Changing a two-helix minibinder against a Streptomyces recombinase family protein

The target is a recombinase family protein from an unclassified Streptomyces, and the sequence here may be just one domain of it. The binding site is mostly helical, with a hydrophobic patch bordered by charged side chains and polar loops.

Target sequence: MKPLIYGYMRLFSDVTDQQVYATEQEMRRFAQAAGFQLAAVFHDVESGSHEAFYELGVALRRADAHDVVLPSLPHLSTNDVLQDALLDCLEDRFQAQVHVLATPATQDNLSPADKR

Starting binder, 68 residues: EEEEEERRRIINRLFRLLRAIFRFLLRIWKRFRRLRGGDDDDEDDEFWDRIFRRVFRFFDFVSELERQ

Predicted starting complex, target first:
Amino acid sequence: MKPLIYGYMRLFSDVTDQQVYATEQEMRRFAQAAGFQLAAVFHDVESGSHEAFYELGVALRRADAHDVVLPSLPHLSTNDVLQDALLDCLEDRFQAQVHVLATPATQDNLSPADKR
Amino acid sequence: EEEEEERRRIINRLFRLLRAIFRFLLRIWKRFRRLRGGDDDDEDDEFWDRIFRRVFRFFDFVSELERQ
């Protein structure tokens, strides 16, 4: 039986439903490739609230799950100090490993011949 | 402009203070968990969840001040 992984993302104000769906599919592909089953994806709205973040933590505890995937770290927060605190919460309070989908600055270096 | 720089410094100090408070509460929670043998009941988890949610609500409030 595959271990569970949970997704977390923030719905920025200009995001479309198609973009949300595409991000969730990327999470699902990551889970499949890494040997996880994607159990659910939690969403917070752009206004900076973290209510769904904490519901994610409760879900991790209830399911005895230990893995979370994010599209990128700014989805937790664009403030570095708060971002660090949220990572500490996931790792220490909820004993979860954090996985990040995006490789922002170095993505082109992985397949220069394949480009696009 | 000098007032905006002072405001930014105050906000950064608030974020760092809140992070320090959060880390302190994590250490206390870890101590309580250890004293009870590492297994928590639902009432204790709900209590600590309320505390940590309030800390993150303060973070959210300071984040809103930063945007203004």

The hydrophobic patch includes target Y54, V81, L82, A85, L86 and C89. Around it lie basic R61, R62 and R93, acidic D84, D88 and D92, and loop residues S49, H50 and N79. All structures and effects described here come from computer prediction, and none is measured. Changes always name binder residues, and each design is made from and compared with the parent sequence, meaning the best one so far.

1. Following N12Y+R16K+D45E, predicted binding to the target is enhanced. In the binder's second helix, D45 already forms a salt bridge with target R61. E45 keeps it and adds a salt bridge and a backbone hydrogen bond with target R93, plausibly because glutamate reaches one carbon further. In the first helix, Y12 brushes target V81 where asparagine had no steady contact, and K16 grazes V81 as arginine did. E45 is the most visible gain, but its share cannot be separated, and all three changes carry forward.

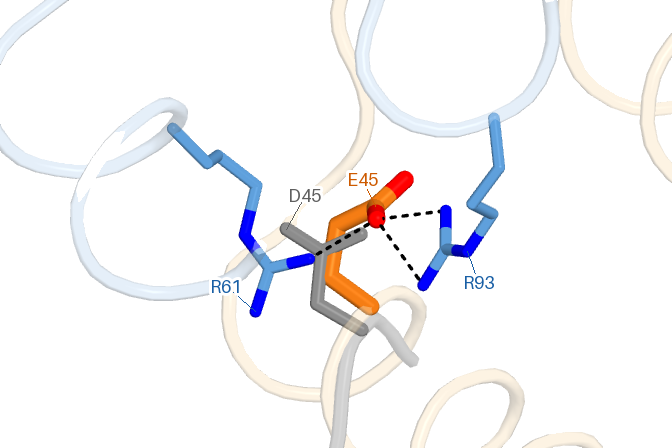
D45E beside target R61 and R93, with the old side chain in gray, the new one in orange and target residues in blue. These views use one predicted model apiece and draw its polar contacts as dashes; the text counts only contacts that most of the models share.

2. With E45M+E64L+R67L, the binder appears in the prediction to bind the target far less tightly. The variant cannot be placed reliably, so only the old contacts offer clues. Binder E64 and R67 merely skim target S47, whereas E45 pairs with target R61 and R93. Methionine has no charge to offer those arginines, making it the likeliest culprit. The parent sequence stays.

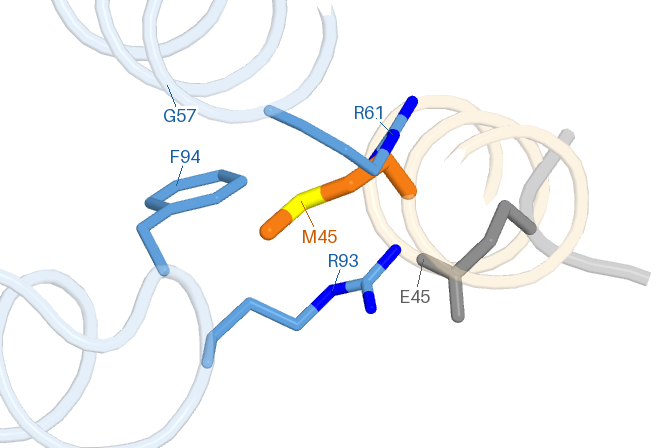
E45M laid onto the earlier design's pose, with target G57, R61, R93 and F94.

3. R19Y+L26M is predicted to be highly detrimental to binding relative to the parent sequence, and no dependable complex emerges. Both positions are in the first helix, where R19 lies against target V81 and pairs with D84, and L26 rests on target D92 and R93. Tyrosine cannot supply the salt bridge, and the more flexible methionine may fit less well. Neither is kept.

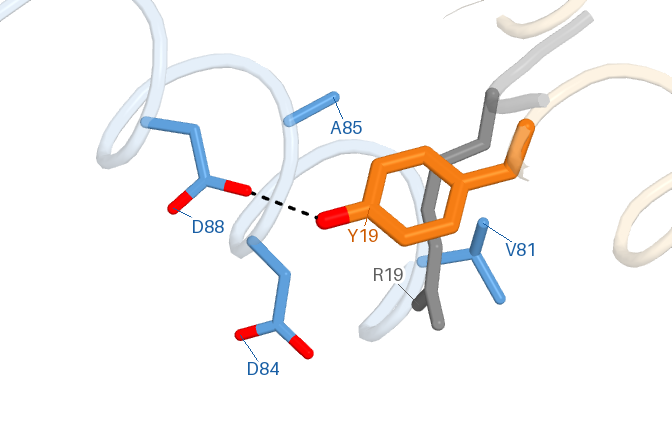
R19Y with target V81, D84, A85 and D88.

4. The binder bearing F59W+E66N underperforms the parent sequence by a wide margin in the modelling, with no trustworthy binding mode. Binder F59 normally sits on target L82 and A85, while E66 only brushes target N79. The larger tryptophan may not fit that part of the hydrophobic patch. Both changes are dropped.

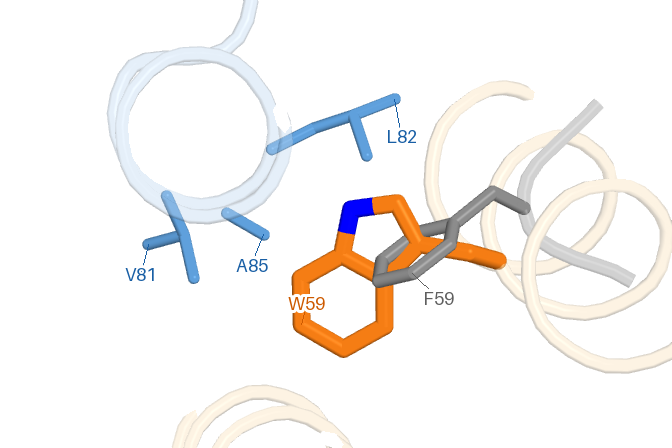
F59W with target V81, L82 and A85.

5. Of the parent sequence and the W29Y+F52L variant, the better predicted binder is the parent, by far, so it stays. Binder Y29 leans on target R93 as tryptophan did. L52 keeps target Y54 but trades the phenylalanine's contact with R93 for C89 and F94. Despite small gains elsewhere, binder L26 also leaves R93, and D60 loses target S49 and its hydrogen bond to the H50 backbone. Large rings beside the flat end of an arginine may help seat the whole binder.

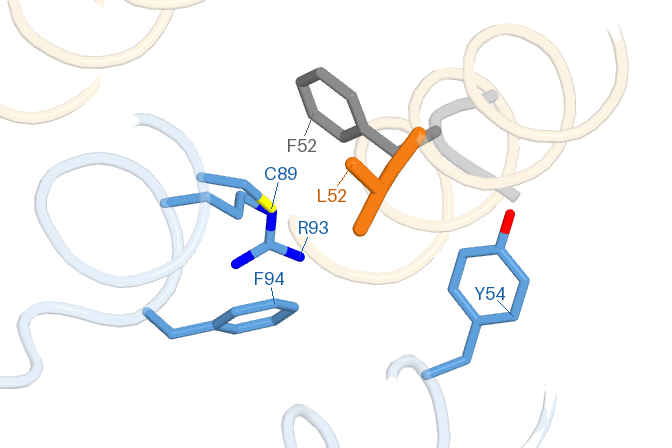
F52L with target Y54, C89, R93 and F94.

6. Following F15M+F59Y, predicted binding is reduced. Binder M15 holds target V81 but gives up N79, and Y59 covers target L82 and A85 as phenylalanine did. Binder Y12 and R19 actually gain contacts, so the contacts explain the decline poorly. A hydroxyl may be unwelcome on this greasy surface, but neither change is isolated, and neither is kept.

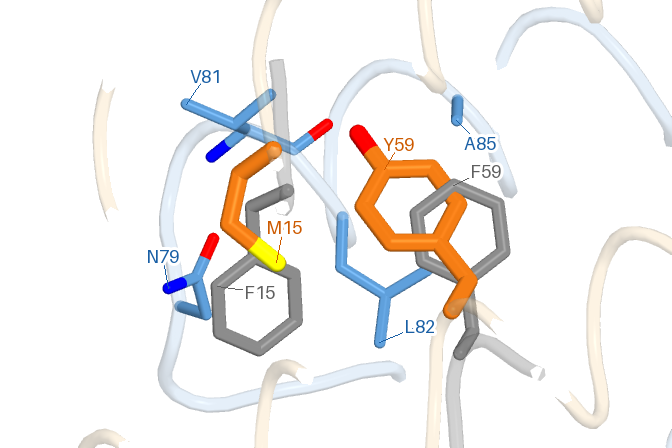
F59Y and F15M with target N79, V81, L82 and A85.

7. With F59I+D60T, the binder is expected to bind much less tightly. I59 touches target H50 and L82, leaving A85. Binder D60 had hydrogen bonded to both the side chain and backbone of target H50, whereas T60 bonds to the backbone of target G48. Binder F15 and L26 also lose target V81 and D92 respectively, suggesting that the disturbance spreads to the first helix. The parent sequence stands.

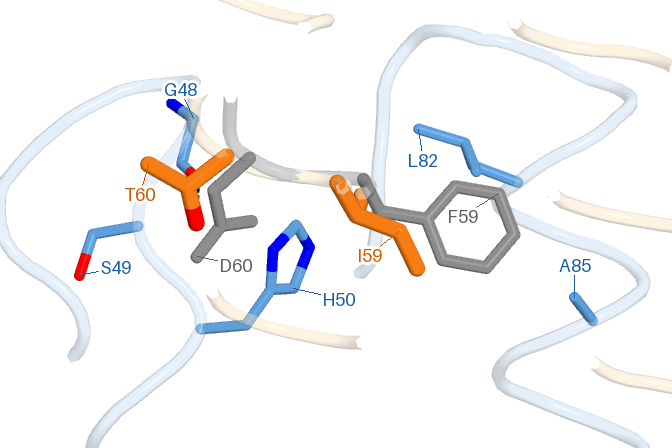
D60T and F59I with target G48, S49, H50, L82 and A85.

8. F15L+K30R is likely, according to the prediction, beneficial for binding the target. Binder L15 retains target V81 and drops N79, while R30 keeps the salt bridge to target D92 without lysine's close packing. Binder F59 now reaches V81, although L26 loses D92 and D60 loses target S49. Leucine may let the hydrophobic residues settle better around V81. Since M15 also dropped N79, that contact cannot distinguish the two results. Both changes enter the parent sequence.

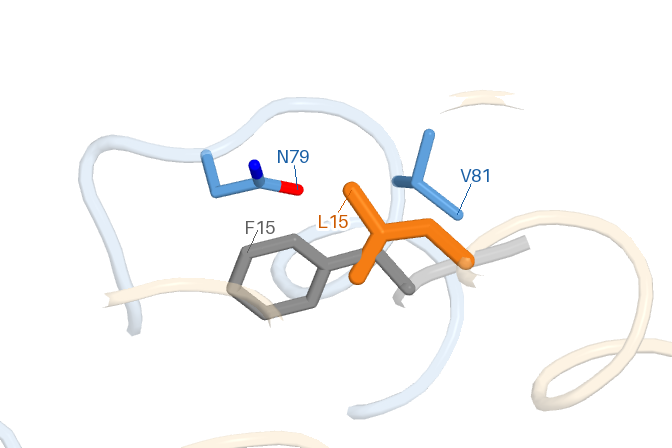
F15L with target N79 and V81.

9. The binder bearing W29F+E46D falls far short of the parent sequence in predicted binding and is discarded. F29 still lies against target R93, and binder position 46 has no steady contact either way. Binder F59 loses target V81, while L26 gains target D88 and D92. These shifts hardly explain so large a drop. Both smaller rings tried at position 29 appear in much poorer designs, hinting that tryptophan's breadth matters.

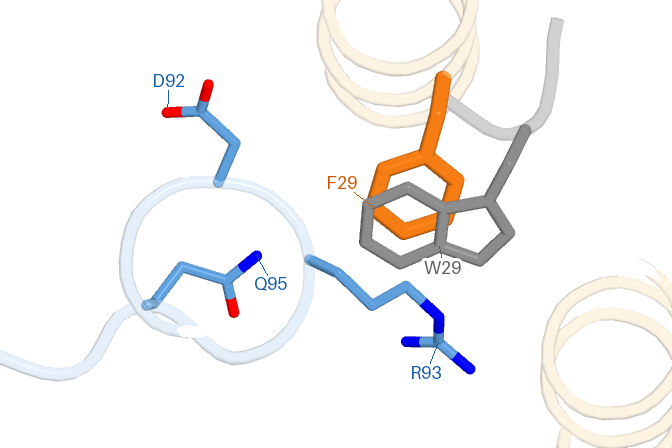
W29F with target D92, R93 and Q95.

10. Between the parent sequence and K16Y+R53H+F59P, the prediction strongly favors the parent, and the variant finds no convincing position on the target. In the parent, K16 touches target V81, R53 lies along Y54, and F59 spans V81, L82 and A85. Proline removes that ring and tends to break helices, a probable cause, though the other changes may contribute. None carries forward.

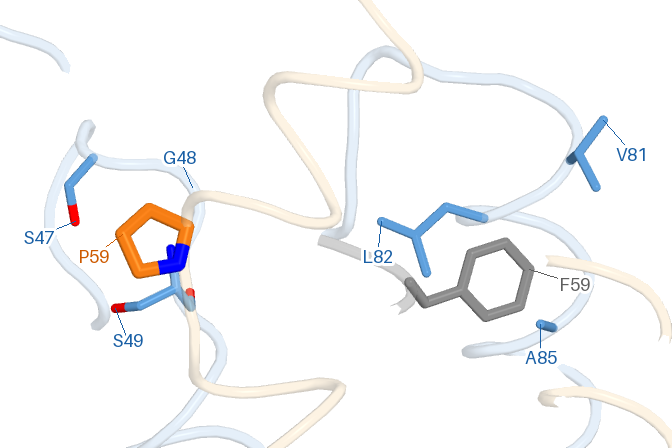
F59P laid onto the earlier design's pose, with target residues including V81, L82 and A85.

11. Following F52Y+S63V+E66Q, modelled binding is sharply reduced. Binder F52 had nestled against target Y54 and R93, but Y52 only grazes R93. V63 keeps serine's contact with target N79 and adds L82, and Q66 preserves the hydrogen bond to N79. Position 52 shows the clear loss, perhaps because the added hydroxyl displaces the ring. The parent sequence is retained.

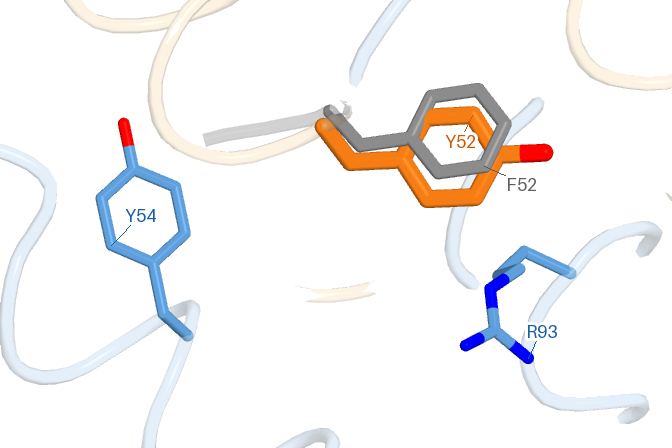
F52Y with target Y54 and R93.

12. With R30K+D42E, the binder appears in the model to bind the target more tightly. The restored K30 again packs against target D92 as well as pairing with its charge. Binder D42 had no steady partner, but the longer E42 forms a salt bridge with target R62. Binder R23 also gains a salt bridge to target D84, and D60 recovers target S49. Both changes are kept. Position 30 has now gone in both directions in improved designs, so the accompanying changes may matter more.

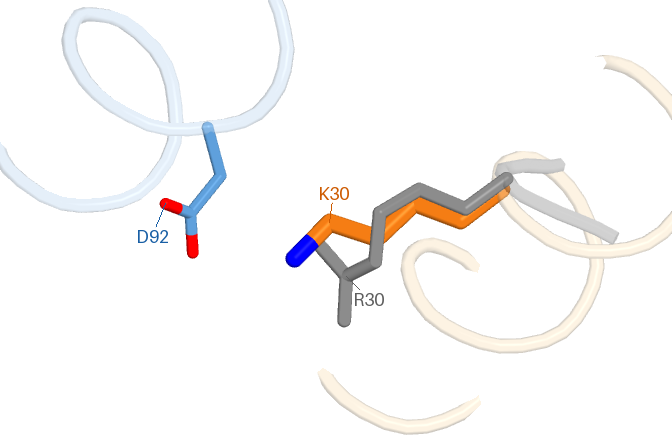
R30K with target D92.

13. R19M+E45K is expected to be severely detrimental to binding, and the complex cannot be modelled with confidence. Methionine forfeits binder R19's salt bridge to target D84, while lysine puts a positive charge where E45 engaged target R61 and R93. Lost attraction and added repulsion would fit designs 2 and 3, which also remove these charges. The parent sequence stays.

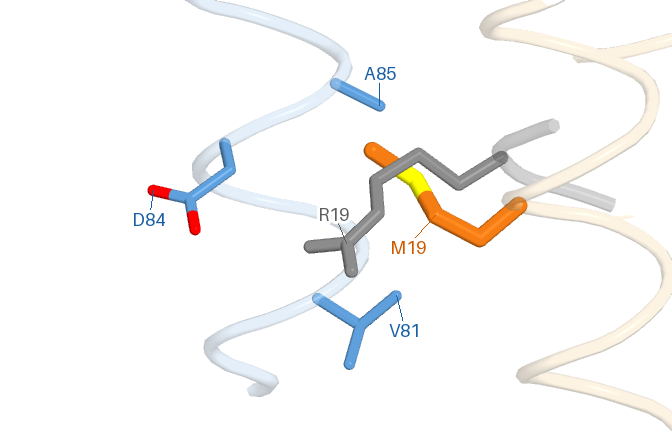
R19M with target V81, D84 and A85.

14. The binder bearing F59M+D60T underperforms the parent sequence in the prediction and is set aside. M59 keeps target L82 and A85 but misses V81. T60 rests against target G48, abandoning S49 and the hydrogen bonds to H50. Binder R19 switches its salt bridge from target D84 to D88, and R23 loses D84. The setback is smaller than in design 7, possibly because methionine still covers A85, although the parents differ.

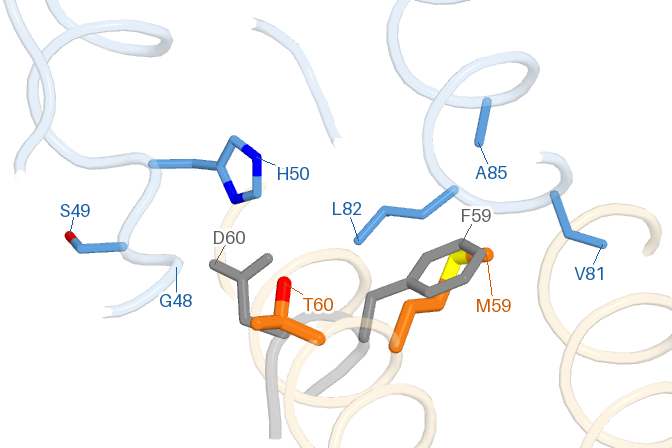
D60T and F59M with target G48, S49, H50, V81, L82 and A85.

15. Of the parent sequence and L25V+D49G+E66Y, the parent is much the better predicted binder and is kept. The variant has no reliable placement. Binder L25 has no steady target contact and E66 hydrogen bonds to target N79, but D49 both hydrogen bonds to target Y54 and pairs with R61 and R93. Glycine erases that side chain and favors helices poorly, so D49G is the main suspect.

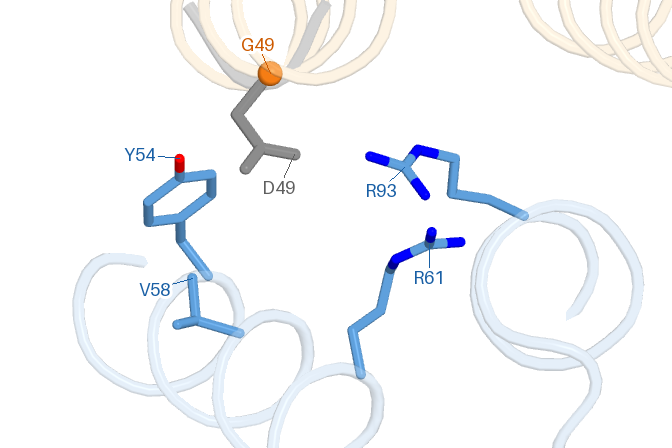
D49G with target Y54, V58, R61 and R93.

16. Following R33G+F52Y+D60E, predicted binding is greatly reduced, again without a credible complex. Binder R33 only skims target Q95, though glycine could loosen the first helix. F52Y repeats a change from design 11, where the ring left target Y54. E60 keeps aspartate's charge but may be too long for the hydrogen bonds to target H50. None of these is adopted.

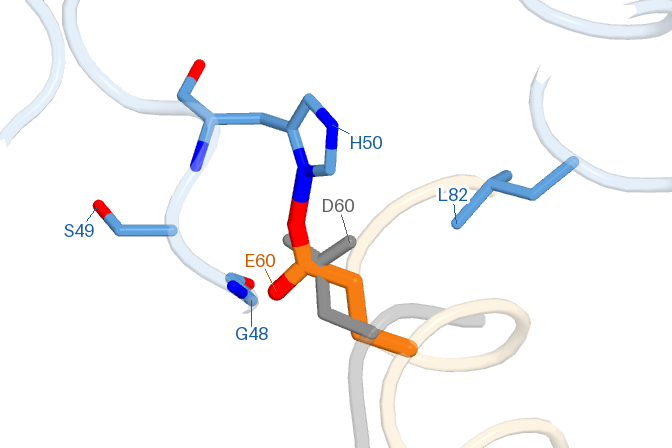
D60E with target G48, S49, H50 and L82.

The best overall is design 12, which carries N12Y+F15L+R16K+D42E+D45E relative to the start. It is predicted to bind far better than the starting binder, with a confidently modelled interface.

Final sequence: EEEEEERRRIIYRLLKLLRAIFRFLLRIWKRFRRLRGGDDDEEDEEFWDRIFRRVFRFFDFVSELERQ

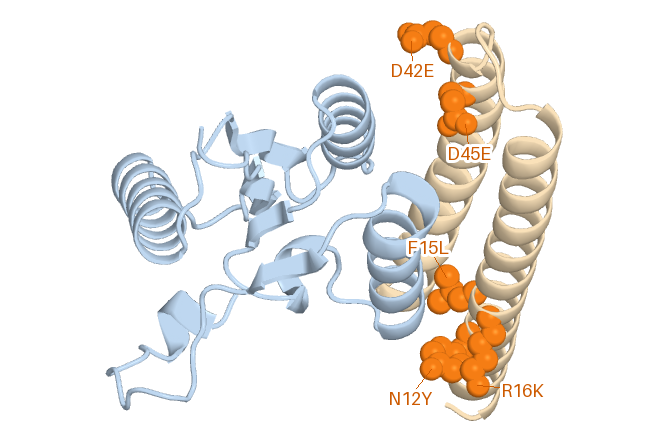
The final complex, with the target in pale blue, the binder in pale orange and side chains that differ from the start as orange spheres.

The predictions favor a hydrophobic center ringed by matched charges, though every design combines changes, so individual preferences remain inferences. Binder F22, F56 and F59 cover the patch formed by target V81, L82, A85, L86 and C89, with Y12, L15 and K16 gathered around V81. Binder F52 meets target Y54 and R93, and L26 and W29 also lie against R93. F22 and F56 are never varied, but every design replacing W29, F52 or F59 fares worse, even with another aromatic residue.

At the rim, the predictions favor acidic binder residues at 42, 45 and 49 facing target R62, R61 and R93, with glutamate's reach at 42 and 45. They favor basic residues at 19, 23 and 30 facing target D84, D88 and D92, and aspartate at 60 for target H50. They argue against removing or reversing these charges, resizing the rings at 29, 52 and 59, adding hydroxyls at 52 or 59, and putting proline or glycine into the helices.